Substitutions in a minibinder designed against a muconolactone isomerase domain-containing protein

The starting design is a 65-residue minibinder that lays one helix and one strand against its target, a muconolactone isomerase domain-containing protein from Actinomycetes. All structures and binding effects described here are computed predictions, and none has been measured.

Target sequence: MRTMLVIHMDTQKASRMIDNNEMAQFMQSALERLRPEAAYFGPHGGARTAFVVIDLEEPSQLPSITEPFFSQLGATIEMFPVMTADDVRTGLQQLASS

Starting design: MTKKEELQKKAKEVLEEIESSKEPPIVLAFLLFFRYLAGDDDDESGVYAVVEVVGGKVKIYVFEN

Backbone model:
């Protein structure tokens, strides 16, 4: 299921990882696990935020996805399903035929 | 030079660095956004950057509230 992750980062922990050259390896490992369809980086709610679109196949994937962000970046994570324009079109067609 | 123009110039420099590097674009986009584009916590200008990474392509948008 296509899922939006909104990852709010702790400024001090994120800065420390960048200063220690640890962020590149962290992000590379995270990308291998997440395999994102898209990523967006910008400010949100006064914090540095990543918006990452993944395919969440099973809820049991959540510990391995989220724990590195919690423990290493001090992150908070919001999650919710999202639709493409095609998903919306399909859903409306199904609604009209029911 | 306005604050928006300054940030647009930084964004162009960041894109050039990403394009010239062998590092994965999404990794560099995150690092360089955090280091050069995210701004200070007390920035009141209302000018900010957003980085988009899709299919290995990077785009940077600069906004003014």
């Amino acid at each position: 299921m296509r899922t939006m992750l909104v990852i709010h980062m702790d400024t001090q922990k994120a800065s420390r990882m960048i200063d220690n050259n640890e962020m590149a390896q962290f992000m590379q490992s995270a990308l291998e696990r997440l395999r994102p369809e898209a990523a967006y980086f910008g400010p949100h709610g006064g914090a540095r935020t990543a918006f990452v679109v993944i395919d969440l196949e099973e809820p049991s994937q959540l510990p391995s996805i989220t724990e590195p962000f919690f423990s290493q970046l001090g992150a908070t994570i919001e999650m919710f399903p999202v639709m493409t324009a095609d998903d919306v079109r399909t859903g409306l067609q199904q609604l009209a035929s029911s | 030079m306005t604050k928006k123009e300054e940030l647009q110039k930084k964004a162009k420099e960041v894109l050039e660095e990403i394009e010239s590097s062998k590092e994965p674009p999404i990794v560099l986009a995150f690092l360089l956004f955090f280091r050069y584009l995210a701004g200070d916590d007390d920035d009141e200008s209302g000018v900010y950057a957003v980085v988009e990474v899709v299919g290995g392509k990077v785009k940077i948008y600069v906004f003014e509230n």

The binder's second helix presents Ile26, Val27, Phe30, Leu31, Phe33 and Phe34 to a largely nonpolar surface that includes target Met9, Ile18, Met23, Met27, Leu31 and Phe41. Its first strand pairs with a target strand through backbone hydrogen bonds, from binder Val51 to target Phe41 and from binder Val53 to target Ala39. The intervening loop meets target Arg48. Each variant is built on and compared with the incumbent, the best design so far, and its substitutions are carried forward only if it ranks higher.

The first variant combines I26A and A38G. Binder Ile26 rests against target Leu31 and Ala39, and Ala38, in the loop, touches target Arg48. With both substitutions, the complex is predicted to form less readily. The binder cannot be placed reliably. Lost nonpolar contact or a more flexible loop could be responsible, and the pair does not separate them.

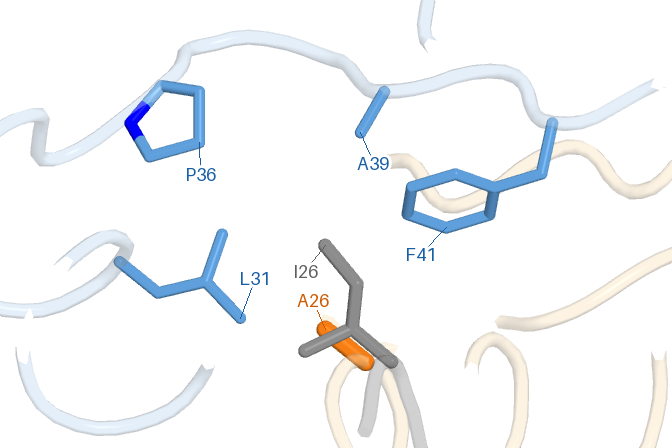
The I26A site near target Leu31, Pro36, Ala39 and Phe41, with the old side chain in gray, the new one in orange and target residues in blue. Dashes in these pictures mark polar contacts in a single prediction; the description keeps to bonds found in a majority of the models.

Y48R replaces a tyrosine in the binder's first strand that leans on target Pro43. Predicted binding shows a loss relative to the incumbent. The arginine's contacts are uncertain, but aromatic rings stack well on proline, and a flexible, charged side chain is probably a poor replacement.

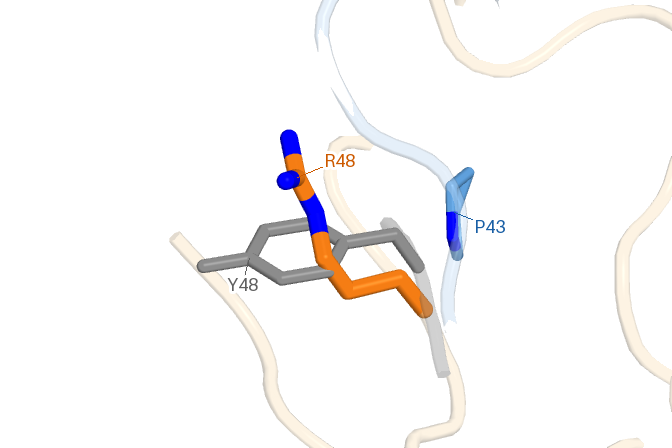
The Y48R site beside target Pro43.

E52F changes the glutamate between the binder's two strand-pairing valines, which lies against target Tyr40. The substitution counts as a large setback for predicted binding. No dependable arrangement of the complex emerges, so contacts do not explain why a ring fares so poorly beside the tyrosine.

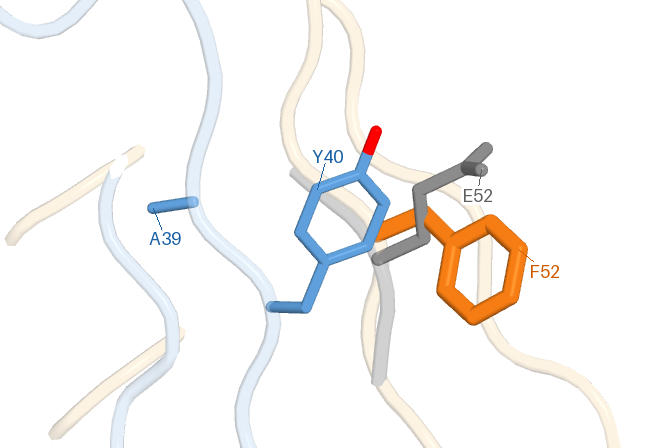
The E52F site with target Ala39 and Tyr40.

I26E puts a carboxylate where the binder's isoleucine meets target Leu31 and Ala39. If the binder takes this substitution, it is expected to associate less readily, and the starting design remains the incumbent. The bound geometry is unresolved. A likely cost is stripping water from a charge that these nonpolar neighbors cannot compensate.

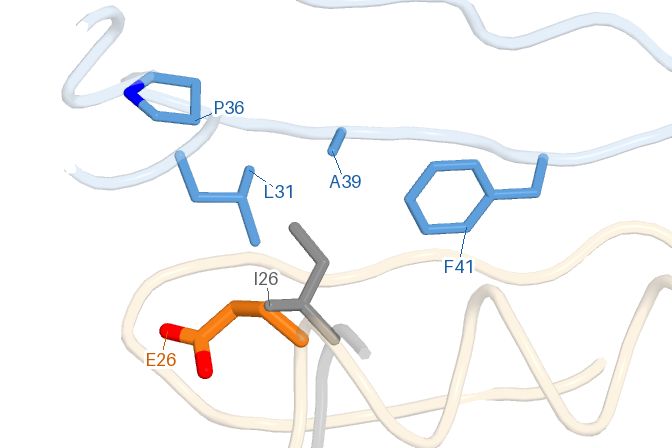
The I26E site with target Leu31, Pro36, Ala39 and Phe41.

V27L lengthens a side chain on the binder's helix that touches target Leu31. The computed result is a gain in binding, and this variant becomes the incumbent. The leucine now contacts target Ala24 and Met27. Its longer reach toward that target helix probably helps, as may leucine's greater preference for a helical backbone.

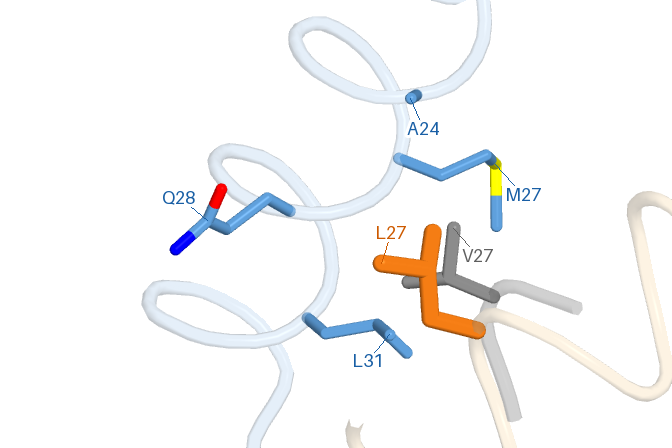
The V27L site with target Ala24, Met27, Gln28 and Leu31.

F34L exchanges a ring for a smaller aliphatic group where binder Phe34 meets target Ala14, Ser15, Ile18 and Arg48. It rates as a large win for predicted binding and is carried forward with V27L. Leu34 keeps target Ile18 and Arg48, gives up Ala14 and Ser15, and reaches Met9, while binder Leu27 picks up target Leu31. This change two turns away suggests that the smaller residue lets the whole helix settle more snugly.

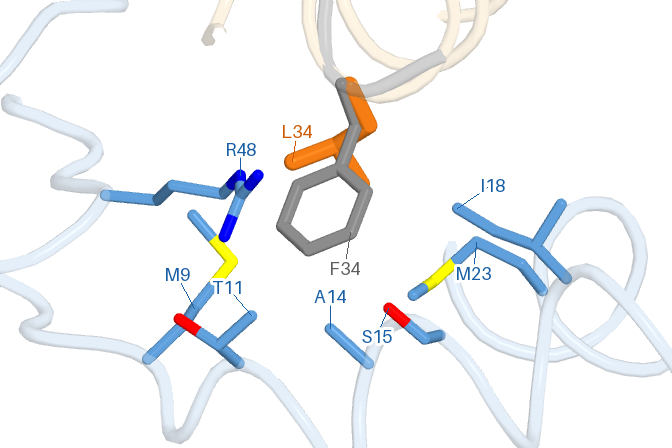
The F34L site with target Met9, Ala14, Ser15, Ile18, Met23 and Arg48.

F33I makes a similar exchange next door, where binder Phe33 covers target Phe41 and Gly42. With isoleucine there, the complex is predicted to form far less readily. No trustworthy placement is found. Glycine leaves the target backbone exposed, and a flat ring plausibly covers that patch in a way a short, branched side chain cannot.

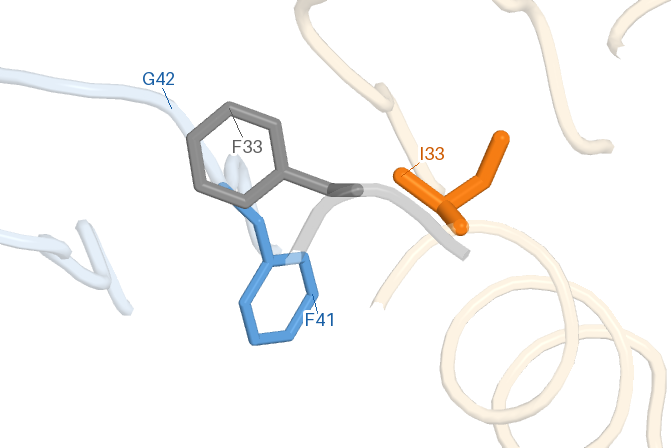
The F33I site with target Phe41 and Gly42.

L27I moves the branch point of a binder side chain that now touches target Met27 and Leu31. Modelled binding falls below that of the incumbent. The isoleucine keeps target Leu31 but trades Met27 for Gln28. Because the two side chains are isomers, shape or helix preference is a likelier cause than size.

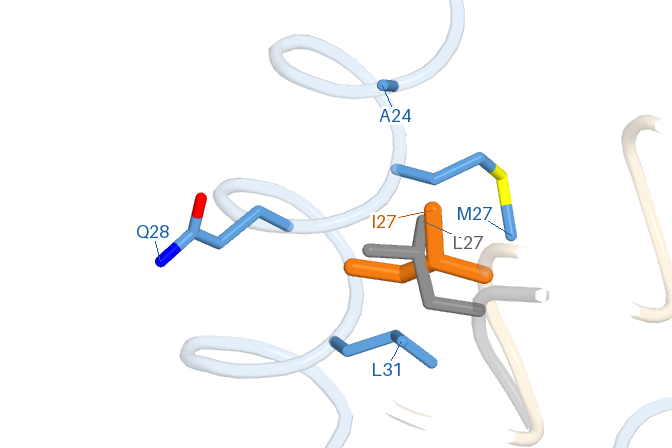
The L27I site with target Ala24, Met27, Gln28 and Leu31.

D40S and D41E alter the binder's loop together. Asp40 only grazes target Arg48, whereas Asp41 forms a salt bridge with it and sits against target Thr11, making a hydrogen bond. The pair is about neutral for predicted binding and is not kept. Ser40 has no lasting contact, and Glu41 just brushes target Thr11. The lost polar interactions seem to contribute little, perhaps because water competes for them.

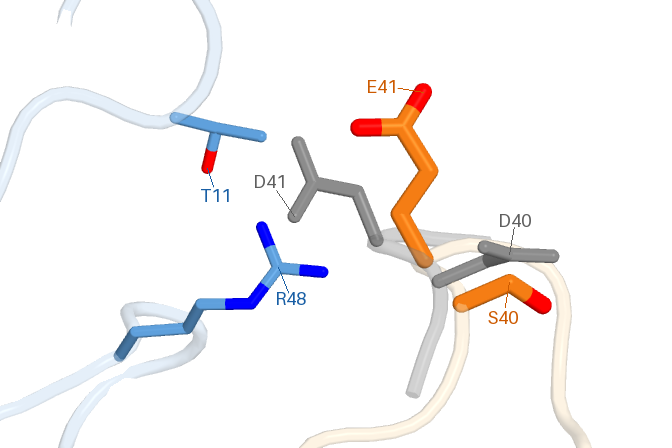
The D40S and D41E sites with target Thr11 and Arg48.

I26M offers a longer, unbranched side chain where the binder's isoleucine touches target Leu31 and Ala39. The complex is expected to form about as readily as before, so Ile26 stays. Methionine retains both contacts and adds target Pro36 and Ala38. The cost of ordering a flexible side chain may cancel the benefit of wider contact.

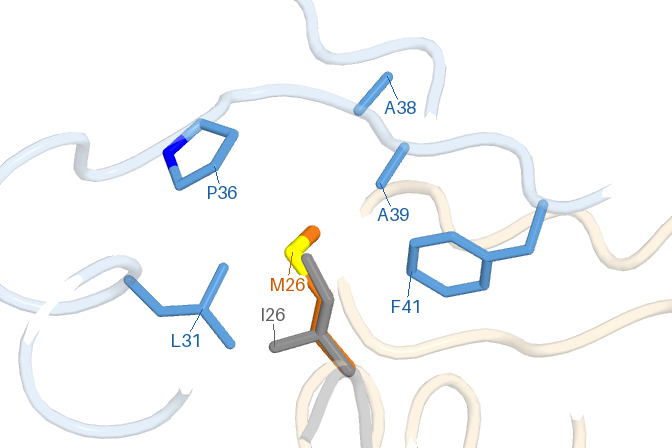
The I26M site with target Leu31, Pro36, Ala38, Ala39 and Phe41.

A49E and V53E add two glutamates to the binder's strand. Ala49 lightly contacts target Phe41, Gly42 and Pro43, and Val53 shares a backbone hydrogen bond with target Ala39. The result is a large loss of predicted binding relative to the incumbent. The complex has no well-defined geometry. Charge near nonpolar target residues may disrupt the strand pairing, though neither substitution can be blamed alone.

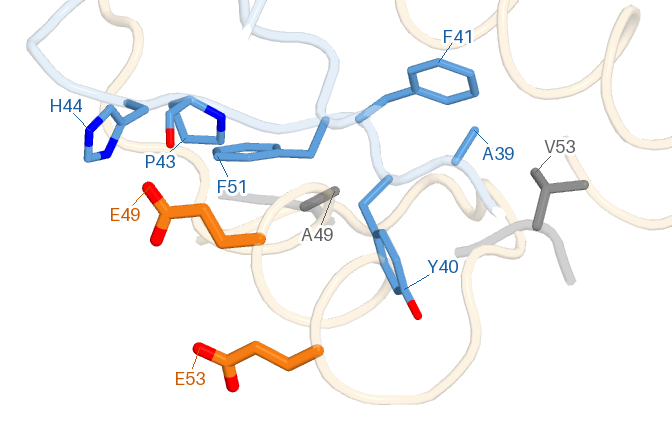
The A49E and V53E variant laid onto the incumbent's pose, with target Ala39, Tyr40, Phe41, Pro43, His44 and Phe51.

I26E and V53I change two binder residues that converge on target Ala39, with Ile26 also touching target Leu31. The combination ranks as a severe setback for computed binding. Its contacts cannot be assigned. I26E was unfavorable alone in the starting design and probably contributes again, while the share due to V53I is unknown.

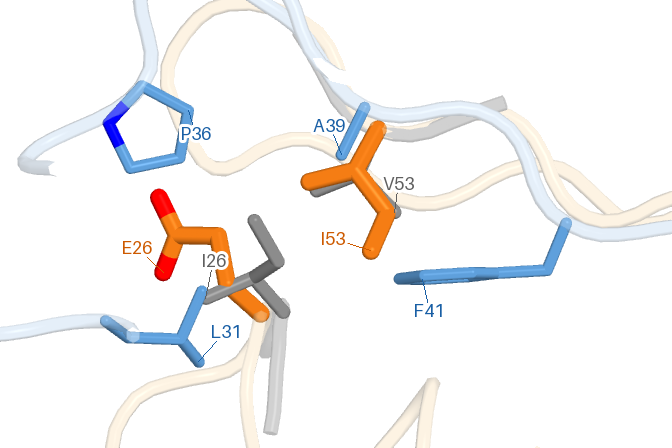
The I26E and V53I sites with target Leu31, Pro36, Ala39 and Phe41.

G55I adds a side chain in the loop after the binder's first strand, where glycine makes only marginal contact with target Glu37. This binder is predicted to form its complex far less readily. It finds no settled position, and the old contact hardly explains the loss. The turn may need backbone angles that glycine adopts easily and isoleucine does not.

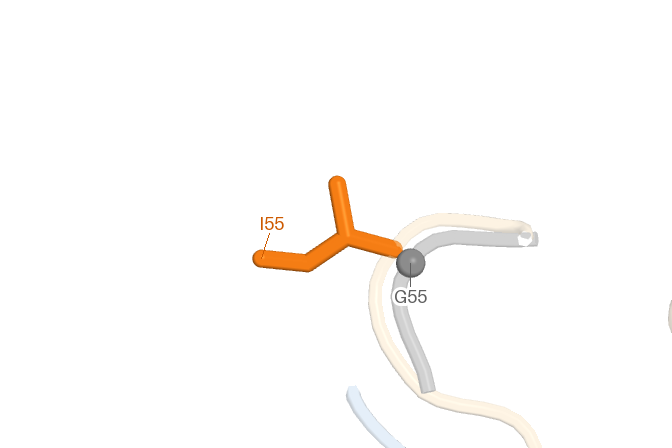
The G55I site, with no target residue close enough to be drawn.

L27W and V53L enlarge two binder residues, Leu27 against target Met27 and Leu31, and Val53 opposite the backbone of target Ala39. Predicted binding drops far below the incumbent's. The binding mode is uncertain. Tryptophan may crowd the target helix, leucine may support the strand less well than valine, or both.

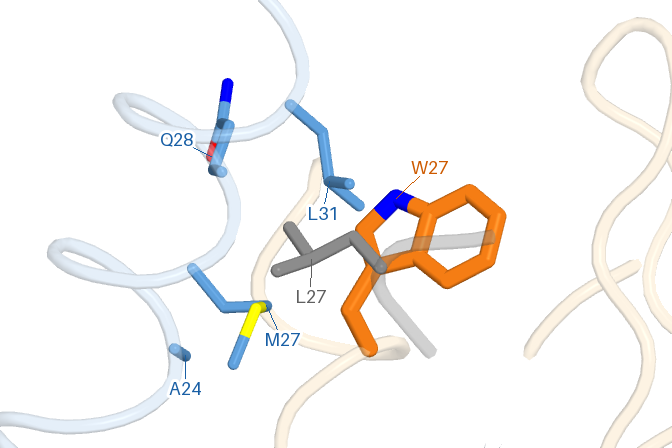
The L27W site with target Ala24, Met27, Gln28 and Leu31.

F33W and G39I also enlarge two binder residues. Phe33 lies over target Phe41 and Gly42, and the Gly39 backbone hydrogen-bonds to target Arg48. The pair is a winner for predicted binding, and both join the incumbent. Trp33 keeps the old contacts and extends to target Met9 and Arg48, while Ile39 preserves the backbone bond. Binder Leu34 gives up those same two target residues, and the salt bridge to Arg48 passes from binder Asp41 to Asp40. Broader coverage by the indole is a plausible explanation, but no variant isolates it from G39I.

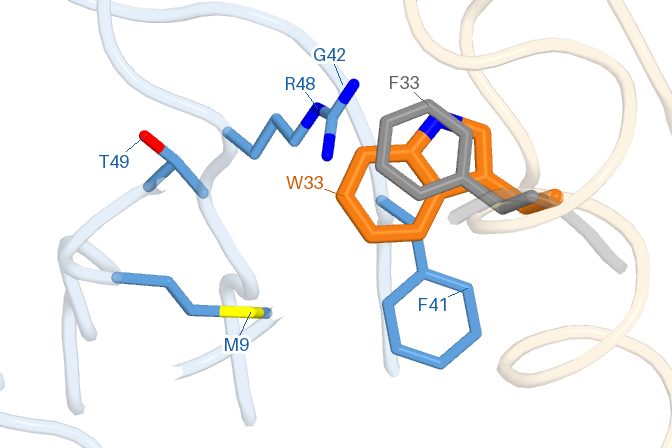
The F33W site with target Met9, Phe41, Gly42, Arg48 and Thr49.

L27I is tested on this new incumbent, in which binder Leu27 touches target Met27, Gln28 and Leu31. With the substitution, the complex is expected to form less readily. Isoleucine retains target Gln28 and Leu31 but again misses Met27, which supports the inference that reaching this methionine matters.

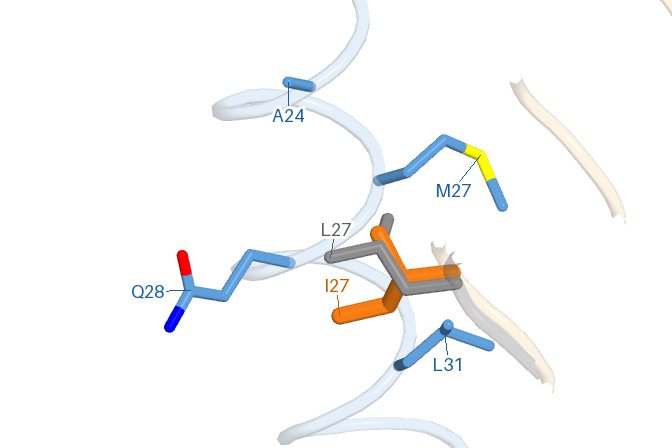
The L27I site among target Ala24, Met27, Gln28 and Leu31.

W33T places a small polar residue where the binder's tryptophan spans target Met9, Phe41, Gly42 and Arg48. The computed outcome is a large loss of binding against the incumbent. No reliable complex is obtained. As with isoleucine here, a short, beta-branched side chain probably leaves the target strand uncovered.

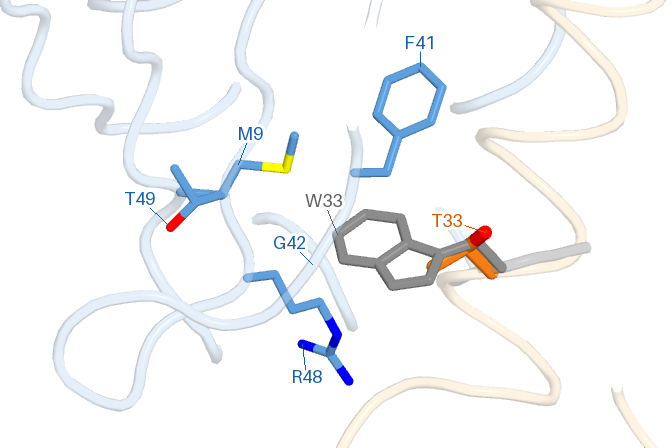
The W33T site with target Met9, Phe41, Gly42, Arg48 and Thr49.

E52F is applied to the current incumbent, whose Glu52 still rests on target Tyr40. It comes out as a heavy loser for predicted binding. Phe52 keeps the tyrosine contact and binder Val54 joins it, but Trp33 loses target Met9 and Ile39 loses its backbone bond to target Arg48. Accommodating the ring may shift the binder at the expense of distant contacts.

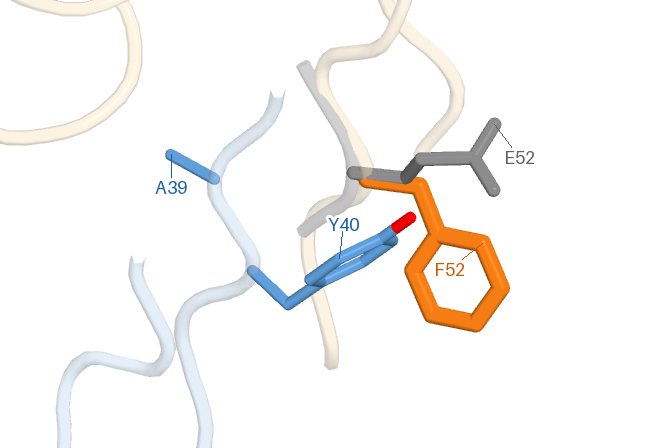
The E52F site beside target Ala39 and Tyr40.

The best design overall carries V27L, F33W, F34L and G39I. It ranks far above the starting design in predicted binding, and its interface is modelled with confidence.

Final design: MTKKEELQKKAKEVLEEIESSKEPPILLAFLLWLRYLAIDDDDESGVYAVVEVVGGKVKIYVFEN

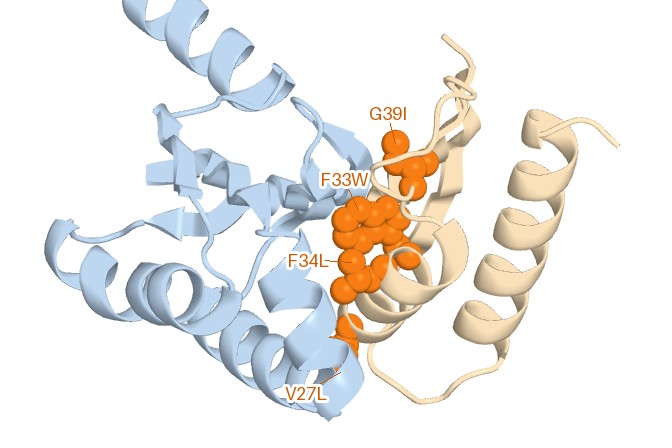
The whole final complex, with the target in pale blue, the binder in pale orange and the side chains that differ from the start as orange spheres.

For this target, the predictions favor a nonpolar helix face with closely fitted side chains. Binder position 33 calls for an aromatic ring over target Phe41 and Gly42, with isoleucine and threonine strongly disfavored, whereas position 34 does far better with leucine than phenylalanine near target Ile18. Position 27 prefers leucine, which reaches target Met27, to valine or isoleucine. Position 26 accepts isoleucine or methionine against target Leu31 and Ala39, but glutamate is best avoided. Binder Phe30 sits at the center of this face, though it is never varied.

Along the binder's strand, the predictions favor keeping Val51 and Val53 paired with the target backbone, Tyr48 against target Pro43, glutamate rather than phenylalanine at position 52, and glycine at position 55. They disfavor placing glutamates at positions 49 and 53 together. The loop in the best design retains its backbone bond to target Arg48, while the acidic side chains at binder positions 40 and 41 appear more tolerant of change.